# Mutational analysis of an antibody Fv against a DUF5666 domain-containing protein

Target, a DUF5666 domain-containing protein from Chloroflexota: MANSEGPVLLSGGKTVAVAGTAEAIVSASRRVKSVVIIAKSGNTNRVYVGGADVNSATNGGLSAGQSVTIESVEWLDLADIYLNVGFNGEGVDFYAVKA

Starting Fv, numbered sequentially along each chain: VH: QVQLVQSGAEVKKPGASVKVSCKASGYTFTDYHTSWVRQAPGQGLEWMGVITKDGGTRYAQKLQGRVTMTTDTSTSTAYMELRSLRSDDTAVYYCARLYDGRFDVWGQGTTVTVSS VL: DIQMTQSPSSLSASVGDRVTITCRASEDIGGELSWYQQKPGKAPKLLIYAADTLETGVPSRFSGSGSGTDFTLTISSLQPEDFATYYCQQGYLGFTFGQGTKLEIK

Backbone model:
Amino acid sequence: MANSEGPVLLSGGKTVAVAGTAEAIVSASRRVKSVVIIAKSGNTNRVYVGGADVNSATNGGLSAGQSVTIESVEWLDLADIYLNVGFNGEGVDFYAVKA
Amino acid sequence: QVQLVQSGAEVKKPGASVKVSCKASGYTFTDYHTSWVRQAPGQGLEWMGVITKDGGTRYAQKLQGRVTMTTDTSTSTAYMELRSLRSDDTAVYYCARLYDGRFDVWGQGTTVTVSS
Amino acid sequence: DIQMTQSPSSLSASVGDRVTITCRASEDIGGELSWYQQKPGKAPKLLIYAADTLETGVPSRFSGSGSGTDFTLTISSLQPEDFATYYCQQGYLGFTFGQGTKLEIK
């Protein structure tokens, strides 16, 4: 975790190791006000973004290059956001504003 | 006017390799993924793999290690090479444009016959 | 892998008949289901995607329905040019085709 003088804007990416399985977008808890999640341009199936139970039955997902913005009045934890993909190594990029 | 045009029929012996070309026209080749699907005589469609617009590849597990998919963006052409051919690789090989989970444009097919 | 099973494997019908073909996925695929038509010696042609959306230029007598594991292709009034083999395809986890349904003239 960056010190108190670290950047206000976080950037990262997540590639899912096991297709068909929900994986969190980050390994450690991180509080943010908002995050923009962008399906990678090389994805061949949709990526599904949601909670720990996310899959194709949960929502319509994101096709390559589509994005979703998730915001909270106070904060949300990036570690509560999960992905499900159609092939190992597919995923998202994201940009977030620290809480 | 959007089309995919494939190379001509091939006859090969077991153990050989085949490389099929697929030339795209009427659309921006680098905006789409290109996939390969084959069909054995009297059989259904079998997905083989995809080369992404960024040059990444995903292969059907059955073919992993025997197939290579490439592109030449300067000529808007995709290639599929299948090595160590067996008689059960005899099929019509199609290239297809992959868009948002579906194959919306198909080549005319290339017959590959593998016989001793 | 997700297996796609079509029913029936073949059927005979007359011009003007209403025809229904089904496709079952081995796991829930949401709405990630496409239908294709293939005539002998020709490449497949996309008819329907996202379970129920008609591809541009496809006649309105074709329709699709379903979600989850059970999907249906319907031809409301069969025409001479509709005699072909029909395939479903899932696009949720990799890509898998059904084994096909051959529609023949009675």
């Amino acid at each position: 975790m960056a010190n108190s003088e670290g950047p206000v804007l976080l950037s990262g990416g997540k590639t899912v190791a096991v297709a068909g399985t929900a994986e969190a977008i980050v390994s450690a808890s991180r509080r943010v006000k908002s995050v923009v999640i962008i399906a990678k341009s090389g994805n061949t199936n949709r990526v599904y973004v949601g909670g720990a139970d996310v899959n194709s039955a949960t929502n319509g997902g994101l096709s390559a290059g589509q994005s979703v913005t998730i915001e909270s009045v106070e904060w949300l934890d990036l570690a509560d956001i999960y992905l499900n993909v159609g092939f190992n190594g597919e995923g998202v990029d994201f940009y977030a504003v620290k809480a | 006017q959007v089309q995919l045009v494939q190379s001509g029929a091939e006859v090969k012996k077991p153990g050989a390799s085949v490389k099929v070309s697929c030339k795209a026209s009427g659309y921006t080749f680098t905006d789409y993924h290109t996939s390969w699907v084959r069909q054995a005589p009297g059989q259904g469609l079998e997905w083989m793999g995809v080369i992404t617009k960024d040059g990444g590849t995903r292969y059907a597990q059955k073919l992993q290690g025997r197939v290579t998919m490439t592109t030449d963006t300067s000529t808007s052409t995709a290639y599929m090479e299948l090595r160590s051919l067996r008689s059960d690789d005899t099929a019509v090989y199609y290239c297809a444009r992959l868009y948002d989970g579906r194959f919306d444009v198909w080549g005319q097919g290339t017959t590959v016959t593998v016989s001793s | 892998d997700i297996q796609m099973t079509q029913s029936p494997s073949s059927l005979s019908a007359s011009v003007g008949d209403r025809v229904t073909i089904t496709c079952r996925a081995s796991e829930d695929i949401g709405g990630e289901l496409s239908w294709y038509q293939q005539k002998p010696g020709k490449a497949p042609k996309l008819l329907i995607y996202a379970a129920d959306t008609l591809e541009t230029g496809v006649p309105s007598r074709f329709s699709g329905s379903g979600s989850g594991t059970d999907f249906t292709l319907t031809i409301s009034s069969l025409q001479p040019e509709d005699f072909a083999t029909y395939y479903c395809q899932q696009g949720y986890l990799g890509f898998t085709f059904g084994q096909g349904t051959k529609l023949e003239i009675k």

All structures and binding outcomes described here come from computation rather than experiment.

1. Light-chain Gly94Met+Phe95Asn greatly weakens predicted binding relative to the starting design. The Gly94 backbone hydrogen-bonds to target Asn45 and Gly86, whereas Met94 only rests against target Phe87. Asn95 bonds to target Asn45 but lacks the aromatic ring's packing against target Thr44 and Asn45. Either loss could be responsible.

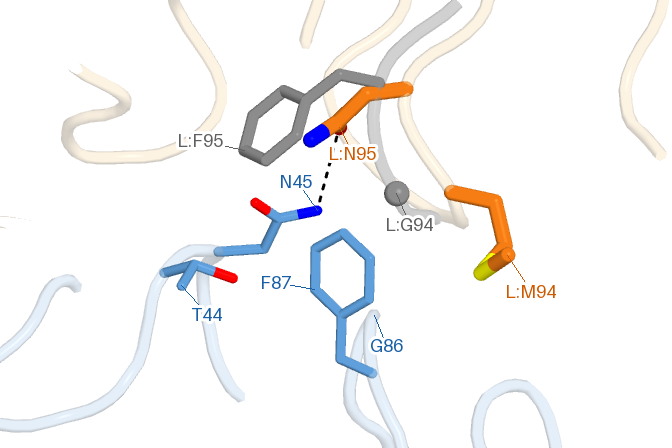
Light-chain Gly94Met+Phe95Asn, with old side chains in gray, new ones in orange and target Thr44, Asn45, Gly86 and Phe87 in blue. These views use one predicted model apiece and draw its polar contacts as dashes; the description keeps to bonds found in a majority of the models.

2. Compared with the current lead, still the starting design, the Fv carrying light-chain Tyr92Asn+Phe95Ser shows a large loss of predicted affinity. Tyr92 lies against target Tyr48 and Ser56, and Phe95 against target Thr44, Asn45 and Phe87. The variant cannot be placed reliably, perhaps because two small polar residues cannot cover the same surface.

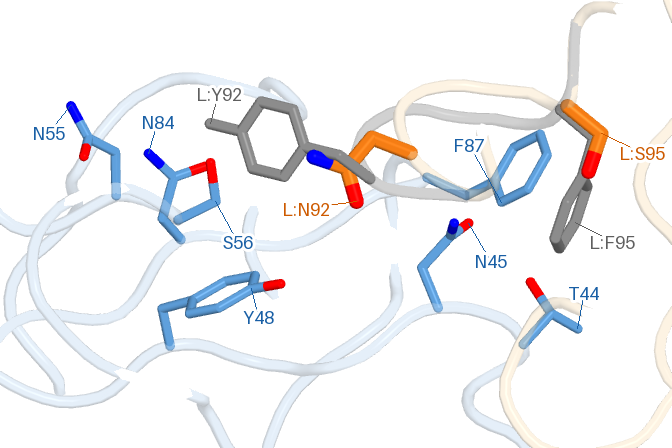
Light-chain Tyr92Asn+Phe95Ser, overlaid on the earlier pose, with target Thr44, Asn45, Tyr48, Ser56 and Phe87.

3. Heavy-chain His33Asn with light-chain Leu93Tyr is expected to make the binder far inferior to the current lead. Asn33 keeps the hydrogen bond to the target Asn43 backbone but loses histidine's packing against target Gly42 and Thr44. Tyr93 meets target Ala19 and Gly86 as leucine does, while neighbouring light-chain Tyr92 loses contact with target Tyr48.

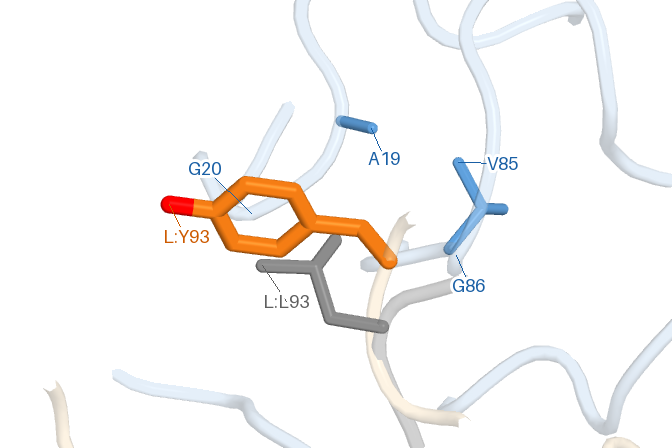
Light-chain Leu93Tyr beside target Ala19, Gly20, Val85 and Gly86.

4. Should heavy-chain Thr52Asp and light-chain Leu93Thr be adopted, the target is predicted to be held much more weakly. Asp52 makes fuller contact with target Gly42, and Thr93 exchanges packing against target Ala19 and Gly86 for a backbone hydrogen bond to the latter. Light-chain Tyr92 also disengages from target Tyr48 and Ser56, so lost packing may outweigh the new contacts.

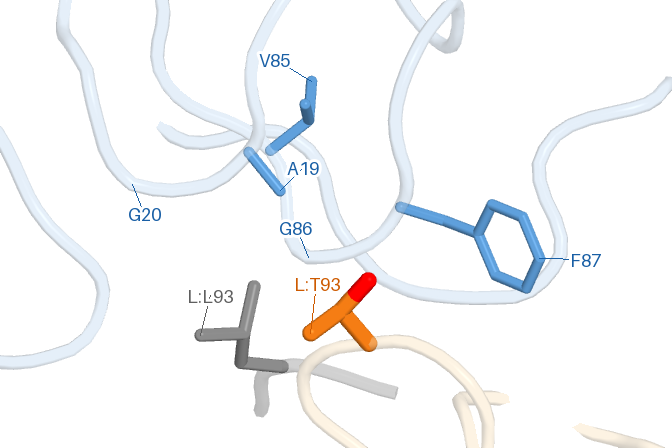
Light-chain Leu93Thr beside target Ala19, Gly86 and Phe87.

5. With light-chain Gly91Ser, modelled binding improves over the current lead. Both residues hydrogen-bond to target Asn45 through their backbone, so the contacts do not explain the gain. Serine is less flexible than glycine and may steady CDR-L3. This variant becomes the current lead.

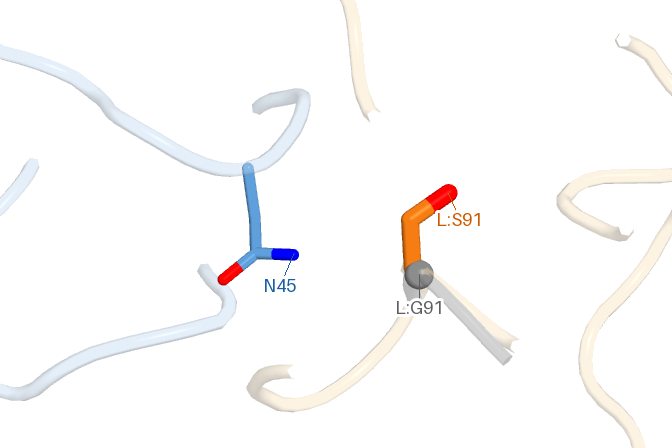
Light-chain Gly91Ser beside target Asn45.

6. Heavy-chain Gly101Ser with light-chain Ser91Asp weakens predicted binding. Ser101 only grazes target Thr44, Asn45 and Arg46, and Asp91 retains the backbone bond to target Asn45. Light-chain Asp28 loses its bond to target Ser56, although other bonds form. A carboxylate at light-chain position 91 may be costly to desolvate, but this step does not separate the mutations.

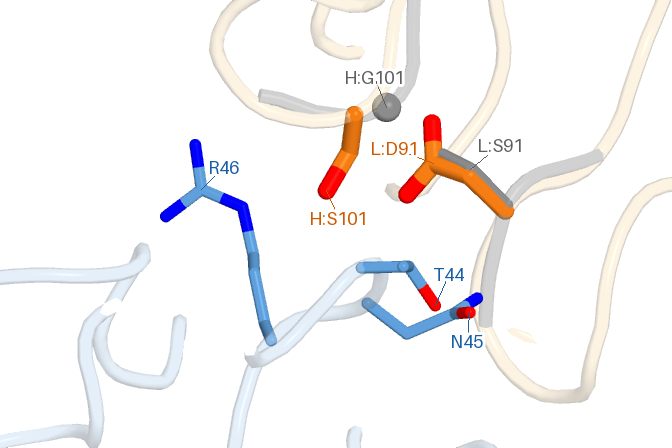
Heavy-chain Gly101Ser and light-chain Ser91Asp with target Thr44, Asn45 and Arg46.

7. Relative to the current lead, the Fv carrying light-chain Asp28Ala+Ser91Thr+Gly94Leu shows a large drop in computed affinity. Ala28 gives up a backbone bond to target Ser56 and contact with target Ala57. Thr91 and Leu94 preserve their backbone bonds, and Leu94 reaches target Phe87. However, heavy-chain Trp47 loses that same ring, and light-chain Phe95 leaves target Thr44 and Asn45, suggesting that added bulk displaces neighbours.

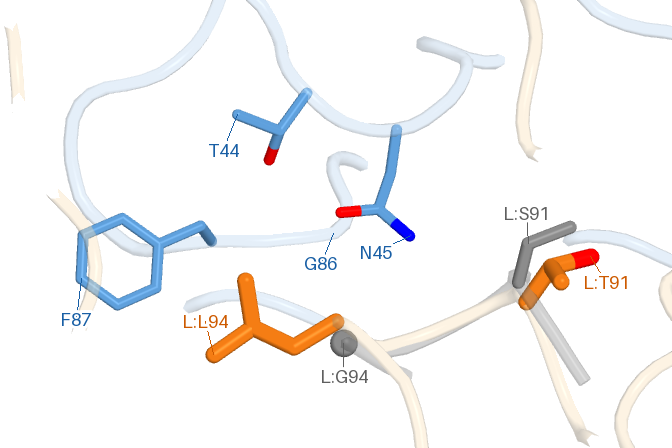
Light-chain Ser91Thr+Gly94Leu with target Thr44, Asn45, Gly86 and Phe87.

8. Light-chain Tyr92Asn is predicted to leave the binder far inferior to the current lead. Asparagine hydrogen-bonds to target Ser56 but does not reproduce tyrosine's packing against target Tyr48 and Ser56, and light-chain Gly30 loses its own bond to that serine. This single mutation suggests that the site needs a side chain long enough to reach target Tyr48.

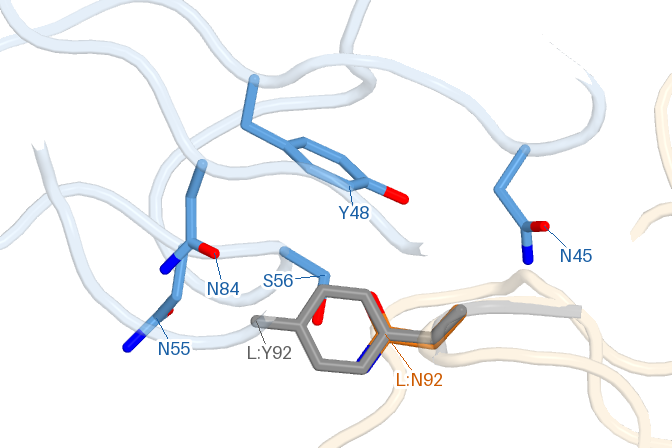
Light-chain Tyr92Asn with target Tyr48, Ser56 and Asn84.

9. If heavy-chain Thr52Arg+Asp100Leu and light-chain Leu93Ile are adopted, the target is expected to be held far more weakly. No dependable binding mode emerges. Leu100 cannot form aspartate's salt bridge with target Arg46, and Arg52 adds bulk and charge where threonine only skims target Gly42 and Thr44. Ile93 reshapes the side chain facing target Ala19 and Gly86. Their separate contributions are unresolved.

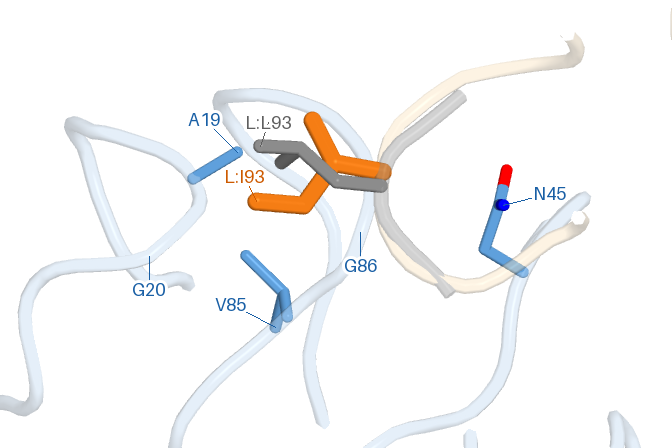
Light-chain Leu93Ile with target Ala19, Gly20 and Gly86.

10. With heavy-chain Lys53Pro and light-chain Tyr92Gly+Phe95Tyr, modelled binding deteriorates sharply, and the Fv's placement becomes uncertain. Proline replaces a lysine that contacts target Ser41, glycine removes the ring lying against target Tyr48, and Tyr95 adds a hydroxyl to the ring facing target Thr44, Asn45 and Phe87. Step 8 makes the loss of light-chain Tyr92 a plausible contributor.

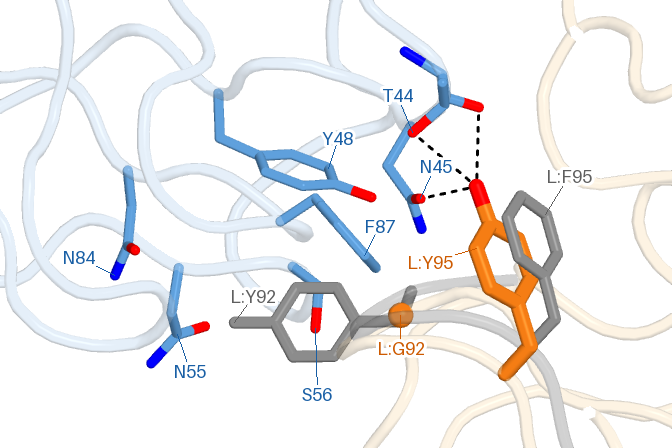
Light-chain Tyr92Gly+Phe95Tyr with target Thr44, Asn45, Tyr48, Ser56 and Phe87.

11. Light-chain Tyr92Pro+Leu93Ser weakens predicted binding. The Fv shifts: Pro92 makes a backbone bond to target Asn88 in place of tyrosine's packing, and Ser93 sits loosely by target Phe87 and Asn88. Some heavy-chain contacts form, but heavy-chain Trp47 and Arg58 both lose target Phe87. The new arrangement apparently fails to compensate.

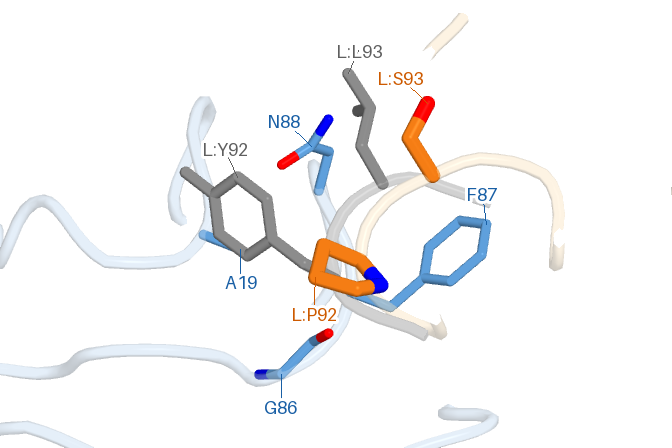
Light-chain Tyr92Pro+Leu93Ser, with the earlier binder overlaid on the new pose, near target Ala19, Gly86, Phe87 and Asn88.

12. Against the current lead, the Fv carrying heavy-chain Asp54Ser and light-chain Gly30Asp shows a large loss of predicted affinity. Asp54 has only marginal contact with target Ser41 and Gly42 in the current lead, while the Gly30 backbone bonds to target Ser56. The variant yields no trustworthy complex. A charged side chain may fit poorly where glycine approaches the target, though neither mutation is tested alone.

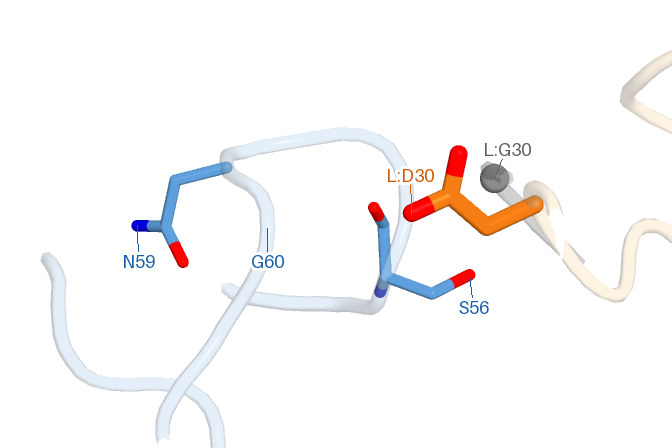
Light-chain Gly30Asp with target Ser56, Asn59 and Gly60.

13. Light-chain Ile29Val+Leu93Ile is expected to leave the binder roughly on par with the current lead. Val29, like isoleucine, only brushes target Ser56. Ile93 contacts target Gly20 instead of Ala19 and Gly86, and light-chain Tyr92 gains a bond to target Asn84. These conservative exchanges appear tolerated, but the current lead is unchanged.

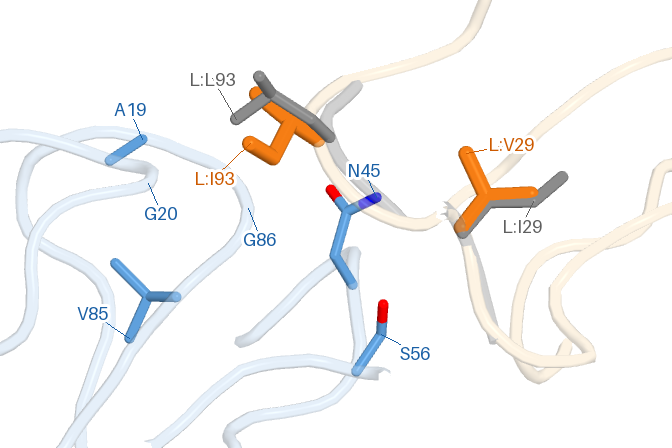
Light-chain Ile29Val+Leu93Ile with target Ala19, Gly20, Ser56 and Gly86.

14. Should light-chain Ile29Val+Tyr92Arg+Leu93Ile be adopted, the target is predicted to be held more tightly. Arg92 preserves the packing against target Tyr48 and Ser56 and hydrogen-bonds to target Ser56, Asn84 and the Val85 backbone. Val29 and Ile93 make little contact. The gain comes although light-chain Glu32 loses its salt bridge to target Arg46 and light-chain Phe95 loses target Phe87. Only Tyr92Arg distinguishes this variant from step 13, so it accounts for the improvement in this background, probably by combining reach with several hydrogen-bond donors. All three mutations are carried forward.

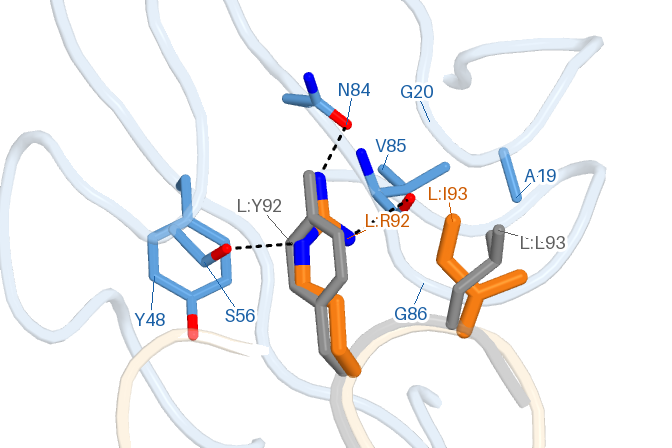
Light-chain Tyr92Arg+Leu93Ile with target Ala19, Tyr48, Ser56, Asn84 and Val85.

15. With heavy-chain Val50Thr and light-chain Gly94Ala, computed binding improves over the current lead. Thr50 sits against target Thr44 as valine does. Ala94 keeps the backbone bonds to target Asn45 and Gly86 and adds contact with target Phe87, while light-chain Ile93 settles against target Ala19. A methyl may fit where methionine and leucine disturb the loop's contacts, but neither mutation can be credited alone. Both are retained.

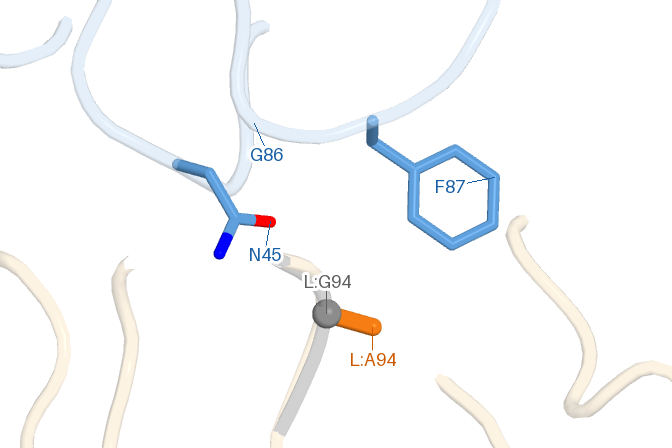
Light-chain Gly94Ala with target Asn45, Gly86 and Phe87.

The best design carries heavy-chain Val50Thr and light-chain Ile29Val+Gly91Ser+Tyr92Arg+Leu93Ile+Gly94Ala. Its interface is modelled with confidence, and it is predicted to bind far better than the starting Fv.

Final Fv: VH: QVQLVQSGAEVKKPGASVKVSCKASGYTFTDYHTSWVRQAPGQGLEWMGTITKDGGTRYAQKLQGRVTMTTDTSTSTAYMELRSLRSDDTAVYYCARLYDGRFDVWGQGTTVTVSS VL: DIQMTQSPSSLSASVGDRVTITCRASEDVGGELSWYQQKPGKAPKLLIYAADTLETGVPSRFSGSGSGTDFTLTISSLQPEDFATYYCQQSRIAFTFGQGTKLEIK

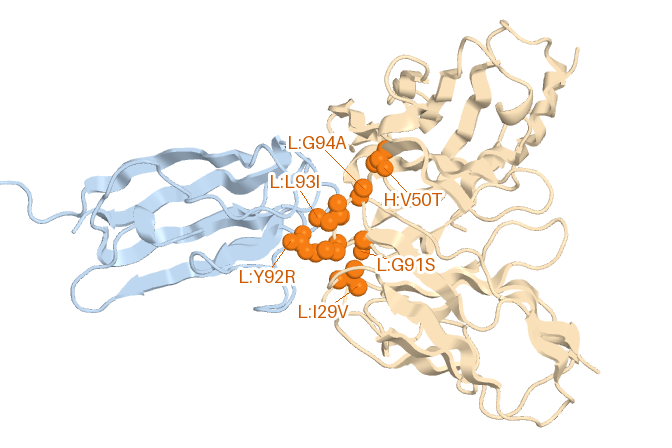
The final complex, with the target in pale blue, the Fv in pale orange and side chains that differ from the start as orange spheres.

The predictions favor a CDR-L3 that holds target Asn45 through the backbone of light-chain positions 91 and 94, with small side chains at both: serine and alanine in the best design. Light-chain position 92 does best with arginine, which reaches target Tyr48 and hydrogen-bonds nearby. Light-chain position 93 accepts leucine or isoleucine, and light-chain Phe95 covers target Thr44 and Asn45.

The favored heavy chain keeps His33 against the target Gly42–Thr44 loop, Trp47 against target Phe87, and Arg58 and Asp100 paired with target Glu90 and Arg46, respectively. The clearest feature to avoid is a short side chain at light-chain position 92. On the evidence of combined mutations only, the predictions also disfavor bulk at light-chain position 94, aspartate at light-chain positions 30 or 91, and replacement of light-chain Phe95 or heavy-chain His33 or Asp100.